User: The target is a DUF5678 domain-containing protein from the TACK group, possibly just one domain of it.

Target sequence: MTLVVKKVDERKLREFKAEAIRRGLTLSQAIEEAMDLWLSSRLLLTEADANNEAYAREKERLLKEHRGMYAVFAHARLVGVYATLDEVIAALKGIRPKHAVVVKVGEDKGGELEWWGGSTFL

Starting minibinder: QLKKILAKLAAAMAGGGNAKVKIYAKSSDDDDDGYSDLILILEYKNNRLHIFFYGVEADDESDEELYELLRFGLEAWEEAIKAAKNQ

Here is the predicted structure of the unmutated complex.
Amino acid sequence: MTLVVKKVDERKLREFKAEAIRRGLTLSQAIEEAMDLWLSSRLLLTEADANNEAYAREKERLLKEHRGMYAVFAHARLVGVYATLDEVIAALKGIRPKHAVVVKVGEDKGGELEWWGGSTFL
Amino acid sequence: QLKKILAKLAAAMAGGGNAKVKIYAKSSDDDDDGYSDLILILEYKNNRLHIFFYGVEADDESDEELYELLRFGLEAWEEAIKAAKNQ
């Protein structure tokens, strides 16, 4: 499939081509790699939405039972509730997620969970 | 250096606003001195800390540096929470 792109920054394109050569890639292969990276960043934003939804589901219970503790969300679920940041870090090391949400229960002043609208700048 | 970046994060969090910090791995050689790899984003919004992990194939000391940066970011976040409570 042929792709034609106009009005591309010439200096940026030259540097992109040079990098493709350094990696042993054709220009087409480098463009495919860049597209994969760009598309996967949207998947990370989707995971962020799922983790925010998980927080919304658990928020009232956490406020009743775990005020003052840290709640960690990853992989679209509550990973755990912890008393210290050292425990939070250990948990994140153990599951190695692409995205996580951390909340200190009862310390958020907003009160409402807002949908985290995706910026694609990553 | 790193403490300066995290101090900016903490100051923004203490002001009650949104904050976003992008953390890049420094290249130690010159074959790509115009670019660094994005490894971590810490984004504070609506009293929640979002952590985005990027570009790290989990196989060596880059993971240790990543989690040390994360520790500093979480500590700055905790200080911002304390500052907000004292108002």

Expert: All structures and binding outcomes here come from computation, not from measurement.

User: What happens with N to D at position 46 of the binder?

Expert: This candidate outperforms the starting design in silico and becomes the template. N46, in a loop, hydrogen-bonds to the target's E114, whereas D46 has no lasting partner. The binder's N47 also loses touch with the target's K109. Those losses do not explain the improvement.

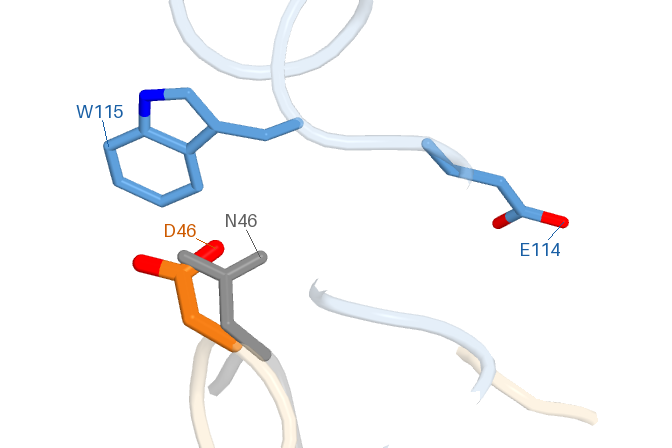
N to D at position 46 near the target's E114 and W115, with the old side chain gray, the new one orange and target residues blue. In every panel, a dashed line is a polar contact in that particular model; the text counts only contacts that most of the models share.

User: What about L to M at position 70, R to Q at position 71 and E to R at position 78?

Expert: The combination is predicted to be severely damaging, so the template stays. All three sit in the binder's second helix. L70 only grazes the target's L92, but R71 forms a salt bridge with its D86 and rests against I89, while E78 hydrogen-bonds to its Y70 and touches L85. The candidate cannot be placed reliably on the target. Losing those polar links is a plausible cause, though no swap is isolated.

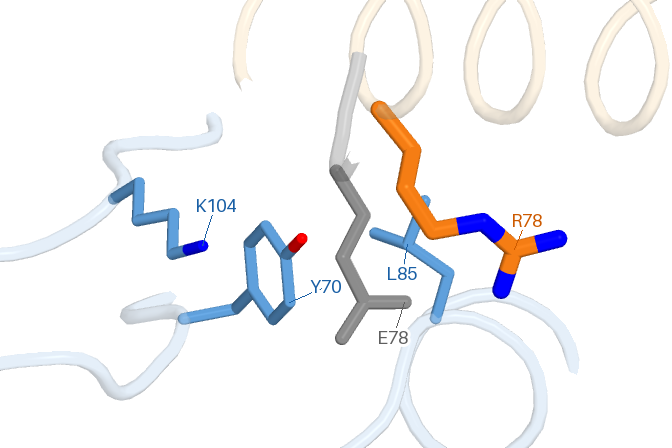
E to R at position 78, with the target's Y70, L85 and K104.

User: And R to E at position 48?

Expert: It ranks worse and is dropped. From the binder's third strand, R48 lies against the target's Y55, V101 and V103. E48 keeps Y55 and V103 but loses V101, and new contacts elsewhere do not compensate. Arginine's longer chain probably covers this hydrophobic patch better.

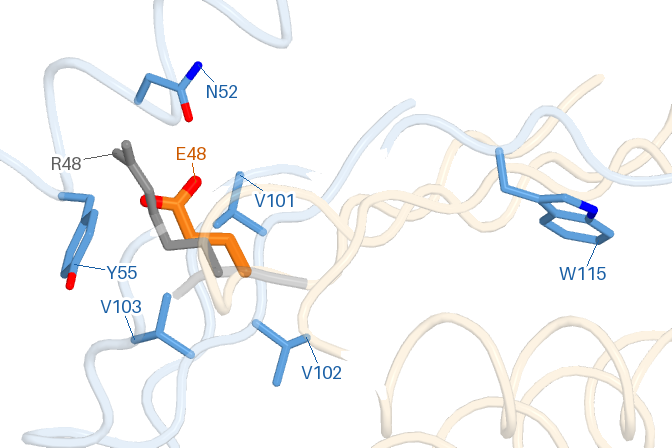
R to E at position 48, with the target's N52, Y55, V101, V102, V103 and W115.

User: How does the template take F to M at position 52, F to L at position 53 and L to F at position 74?

Expert: The candidate underperforms badly in silico and is discarded. In the template's third strand, F52 contacts the target's A48 and H99, and F53 lies against P97 and K98, pairing with the latter's backbone. The second helix's L74 meets the target's L85 and I89. No trustworthy binding arrangement emerges after the swaps. Removing the strand's rings or crowding the helix could each be responsible.

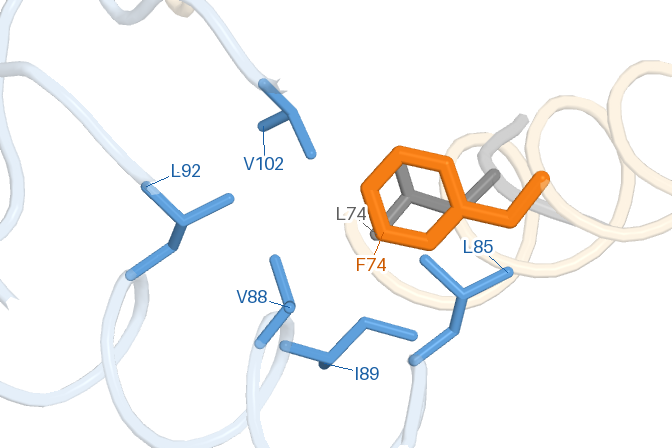
L to F at position 74, with the target's L85, V88, I89, L92 and V102.

User: What comes of G to K at position 15, D to E at position 63 and L to I at position 70?

Expert: Together they are predicted to be advantageous, and this becomes the template. In the first helix, G15 has no steady partner, while K15 forms a salt bridge with the target's E114. In the second, E63 keeps the bridge that D63 makes to the target's R96. I70 settles against the target's I89, where L70 only brushes L92, although the binder's L74 loses I89.

The binder's K8 also gains the target's W116, and its N18 pairs with the backbone of E114 and touches W115. A better grip on that target strand may help, but no single swap can take the credit.

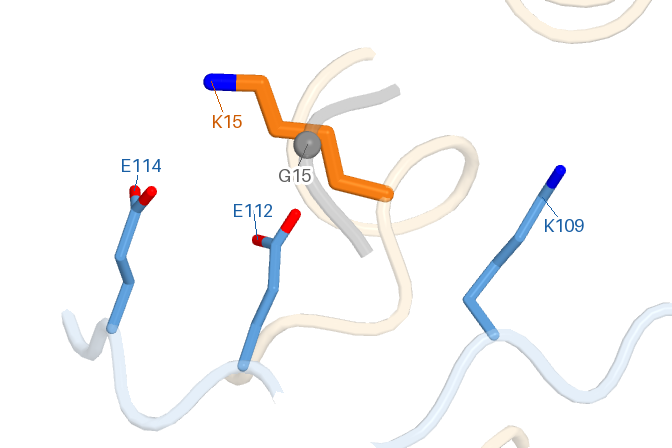
G to K at position 15, with the old binder laid onto the new pose and the target's K109, E112 and E114 drawn.

User: Next, D to R at position 37?

Expert: That ranks far worse, leaving the template unchanged. Neither residue at this loop position holds a steady target contact. Elsewhere, the binder's N18 loses backbone bonds to the target's E114 and W116, and its K8 leaves W116, though L74 and W77 gain contacts. The charge reversal may indirectly disturb the strand pairing.

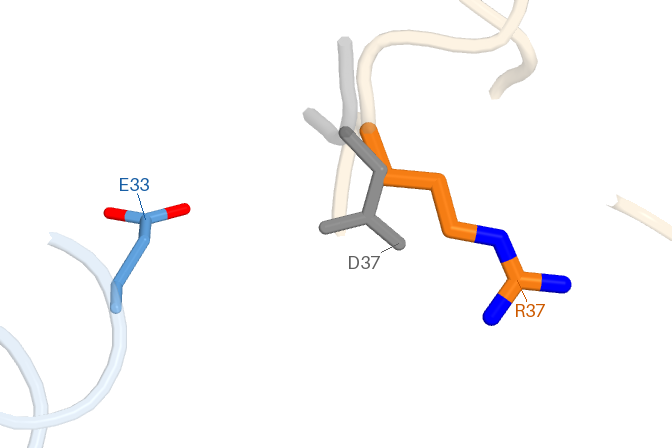
D to R at position 37, with the target's E33.

User: Suppose we take F to Y at position 52, F to E at position 72 and I to L at position 81?

Expert: This set underperforms in silico and is not kept. Y52 touches the same target residues as F52: L44, A48 and H99. In the second helix, position 72 has no stable partner either way, and L81 sits against the target's K104, where I81 only skims K104 and E107. The binder's R48 loses a hydrogen bond to the target's N52, but the contacts single out no swap.

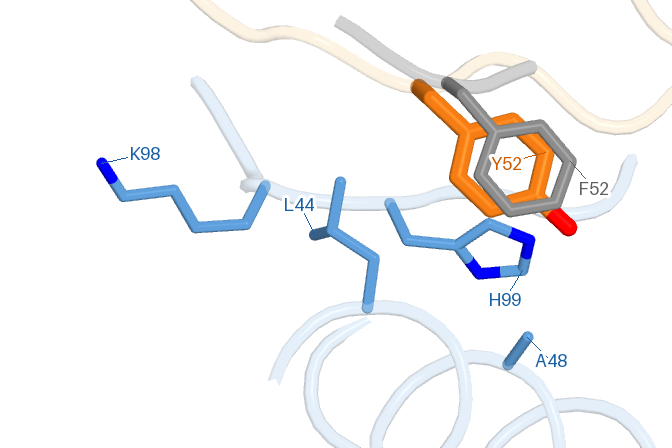
F to Y at position 52, with the target's L44, A48, K98 and H99.

User: And F to Y at position 52 with W to M at position 77 and E to K at position 78?

Expert: These are predicted to be tolerated, ranking about level with the template, which stays. Y52 keeps the target's A48 and H99 but loses L44. In the second helix, M77 keeps the target's Y70 without reaching K104 as W77 does, and K78 touches L85 just as E78 does. New contacts with the target's W115 and W116 may offset the losses.

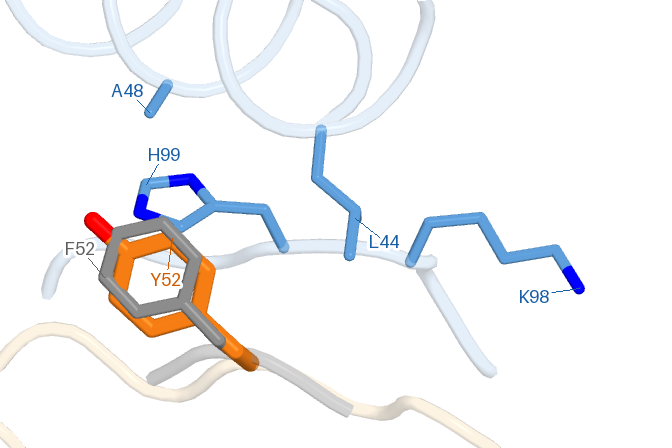
F to Y at position 52, with the target's L44, A48, K98 and H99.

User: What does F to Y at position 52 do alone?

Expert: It ranks worse, so F52 stays. The tyrosine retains the target's L44 and H99 but loses A48, and the bond from the binder's R48 to the target's N52 disappears again. The hydroxyl may suit this largely nonpolar spot poorly, although the level result with swaps at 77 and 78 suggests that any cost depends on context.

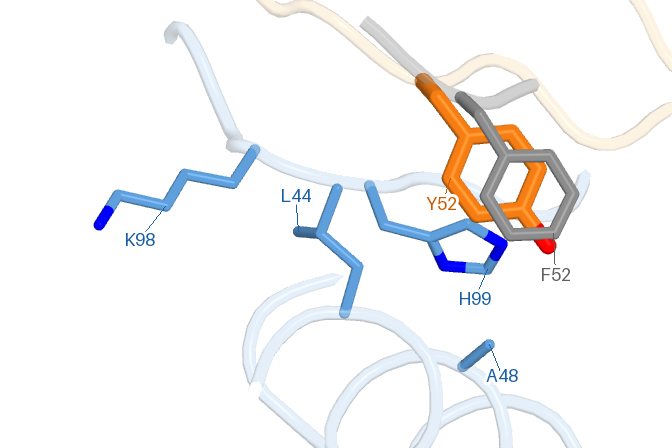
F to Y at position 52, with the target's L44, A48, K98 and H99.

User: How about A to L at position 58 and L to A at position 69?

Expert: The pair outperforms the template in silico and replaces it. Position 58, in a loop, has no persistent target contact before or after. In the second helix, L69 leans on the target's L122, which A69 hardly reaches. The binder's E65 now meets L122, and its Y67 gains the target's I89 while losing a bond to the backbone of L92. The smaller side chain may let the helix settle differently, but an effect of L58 on the binder's fold is also possible.

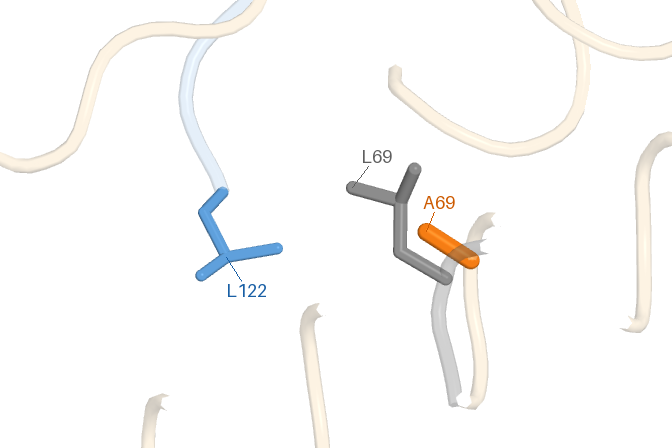
L to A at position 69, with the target's L122.

User: What follows from F to E at position 72 and E to K at position 78?

Expert: Heavy damage is predicted, and neither swap carries forward. Position 72 still has no steady target partner. In this template, E78 rests against the target's Y70 and hydrogen-bonds to it, whereas K78 touches L85 instead. The binder's R48 also loses its bond to the target's N52, and its Y67 leaves I89. Replacing a hydrophobic ring with a charge at 72 might additionally unsettle the binder's own fold.

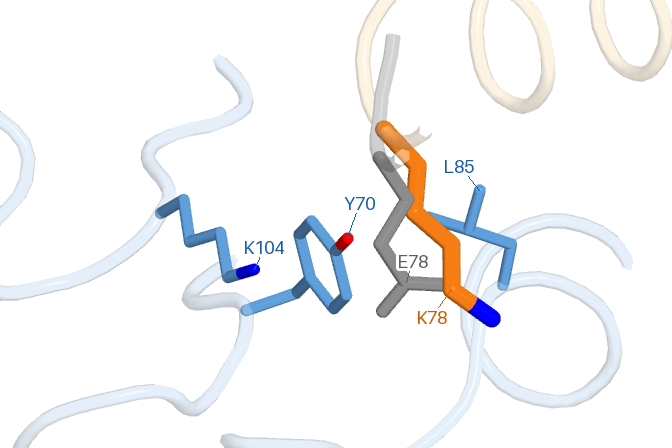
E to K at position 78, with the target's Y70, L85 and K104.

User: And E to K at position 78 by itself?

Expert: It ranks worse, so E78 remains. Again the target's Y70 is exchanged for L85, and the binder's E64 loses its salt bridge to the target's K93. Glutamate can accept a hydrogen bond from the tyrosine hydroxyl, which lysine cannot. That fits the level result with K78 on the earlier template, where E78 lacks this bond. The milder drop here suggests that E72 adds harm in the pair.

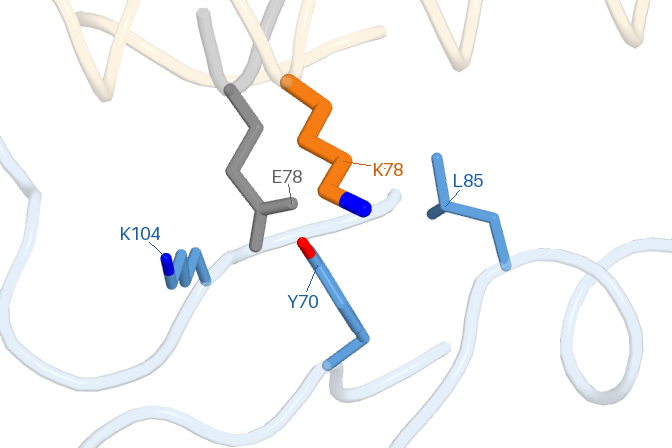
E to K at position 78, with the target's Y70, L85 and K104.

User: What about G to E at position 17?

Expert: This candidate falls far behind in silico and is set aside. G17 sits in a loop, only just touching the target's E112 and E114. E17 puts a negative charge close to E114, so repulsion is a likely cause, perhaps along with the loss of glycine's flexibility. The binder also loses links to the target's K109, K93 and I89.

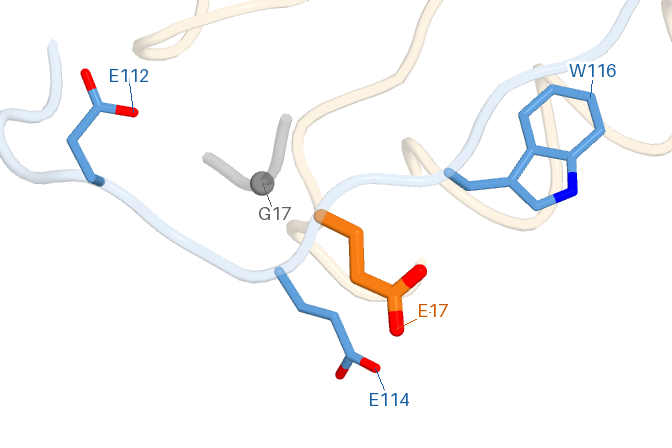
G to E at position 17, with the target's E112, E114 and W116.

User: How do H to N at position 50 and I to L at position 81 fare?

Expert: They rank about the same as the template, which is retained. In the third strand, H50 touches and hydrogen-bonds to the target's H99. N50 does both and adds a bond to the target's N52. L81 keeps the target's E107 but lacks I81's contact with K104. Both swaps may be conservative enough, or a gain and a loss may cancel.

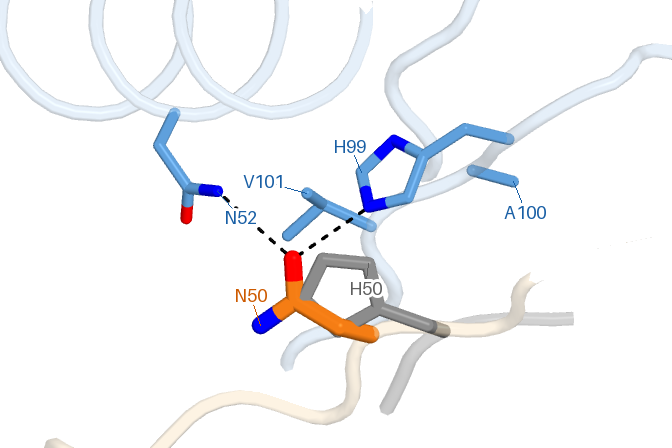
H to N at position 50, with the target's N52, H99, A100 and V101.

User: What does W to M at position 77 do alone?

Expert: The swap is predicted to be damaging and is not adopted. W77 spans the target's Y70 and K104, while M77 reaches only Y70. The broad ring probably fills this space better. Still, M77 also lacks K104 in the earlier combination that ranks level, so that loss is not always decisive.

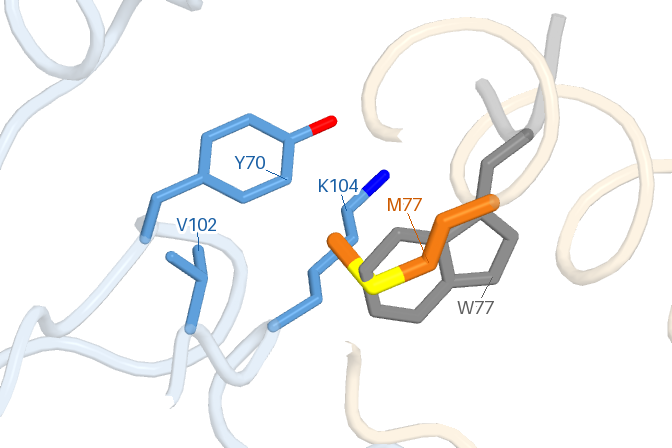
W to M at position 77, with the target's Y70, V102 and K104.

User: And F to Y at position 52, G to A at position 73 and E to K at position 78?

Expert: The candidate underperforms in silico, and the template stands. Y52 keeps the target's L44, A48 and H99, and position 73, in the second helix, has no steady target contact as either residue. K78 again trades the target's Y70 for L85, and the binder's E64 loses K93. The swaps at 52 and 78 each rank worse alone, so the role of A73 is unclear.

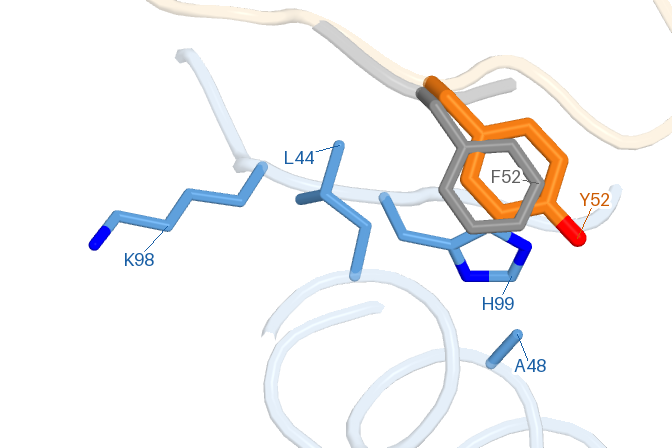
F to Y at position 52, with the target's L44, A48, K98 and H99.

User: Which design is best overall?

Expert: The template carrying K15, D46, L58, E63, A69 and I70. It ranks far better than the start, and its interface is predicted with confidence.

Final sequence: QLKKILAKLAAAMAKGGNAKVKIYAKSSDDDDDGYSDLILILEYKDNRLHIFFYGVELDDESEEELYEAIRFGLEAWEEAIKAAKNQ

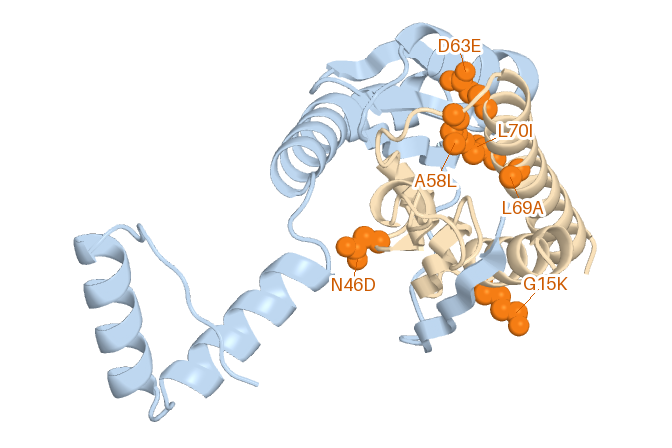
The final complex, with the target pale blue, the binder pale orange and side chains that differ from the start as orange spheres.

User: What does this target want from a binder?

Expert: The predictions favor backbone pairing with two target strands. Binder residues 18 to 24 run along the target's E114 to L122, and binder residues 49 to 53 along its K98 to V102. On the binder's third strand, they favor a long arginine at 48 over the target's Y55 and valines, and phenylalanine at 52. Position 50 appears to accept histidine or asparagine as a hydrogen-bonding partner for the target's H99.

In the favored second helix, hydrophobic Y67, I70 and L74 cover the patch around the target's L85 and I89. The binder's E63, E64, R71 and K85 complement the target's R96, K93, D86 and E107, though these pairs are not tested singly. Tryptophan at 77 and glutamate at 78 are preferred against the target's Y70.

The predictions disfavor glutamate at binder position 17, beside the target's E114, and charge reversals at 37, 48 and 78. They also disfavor the grouped swaps at 70, 71 and 78 and at 52, 53 and 74. Even a position without steady target contact, such as 37, can matter greatly to predicted binding.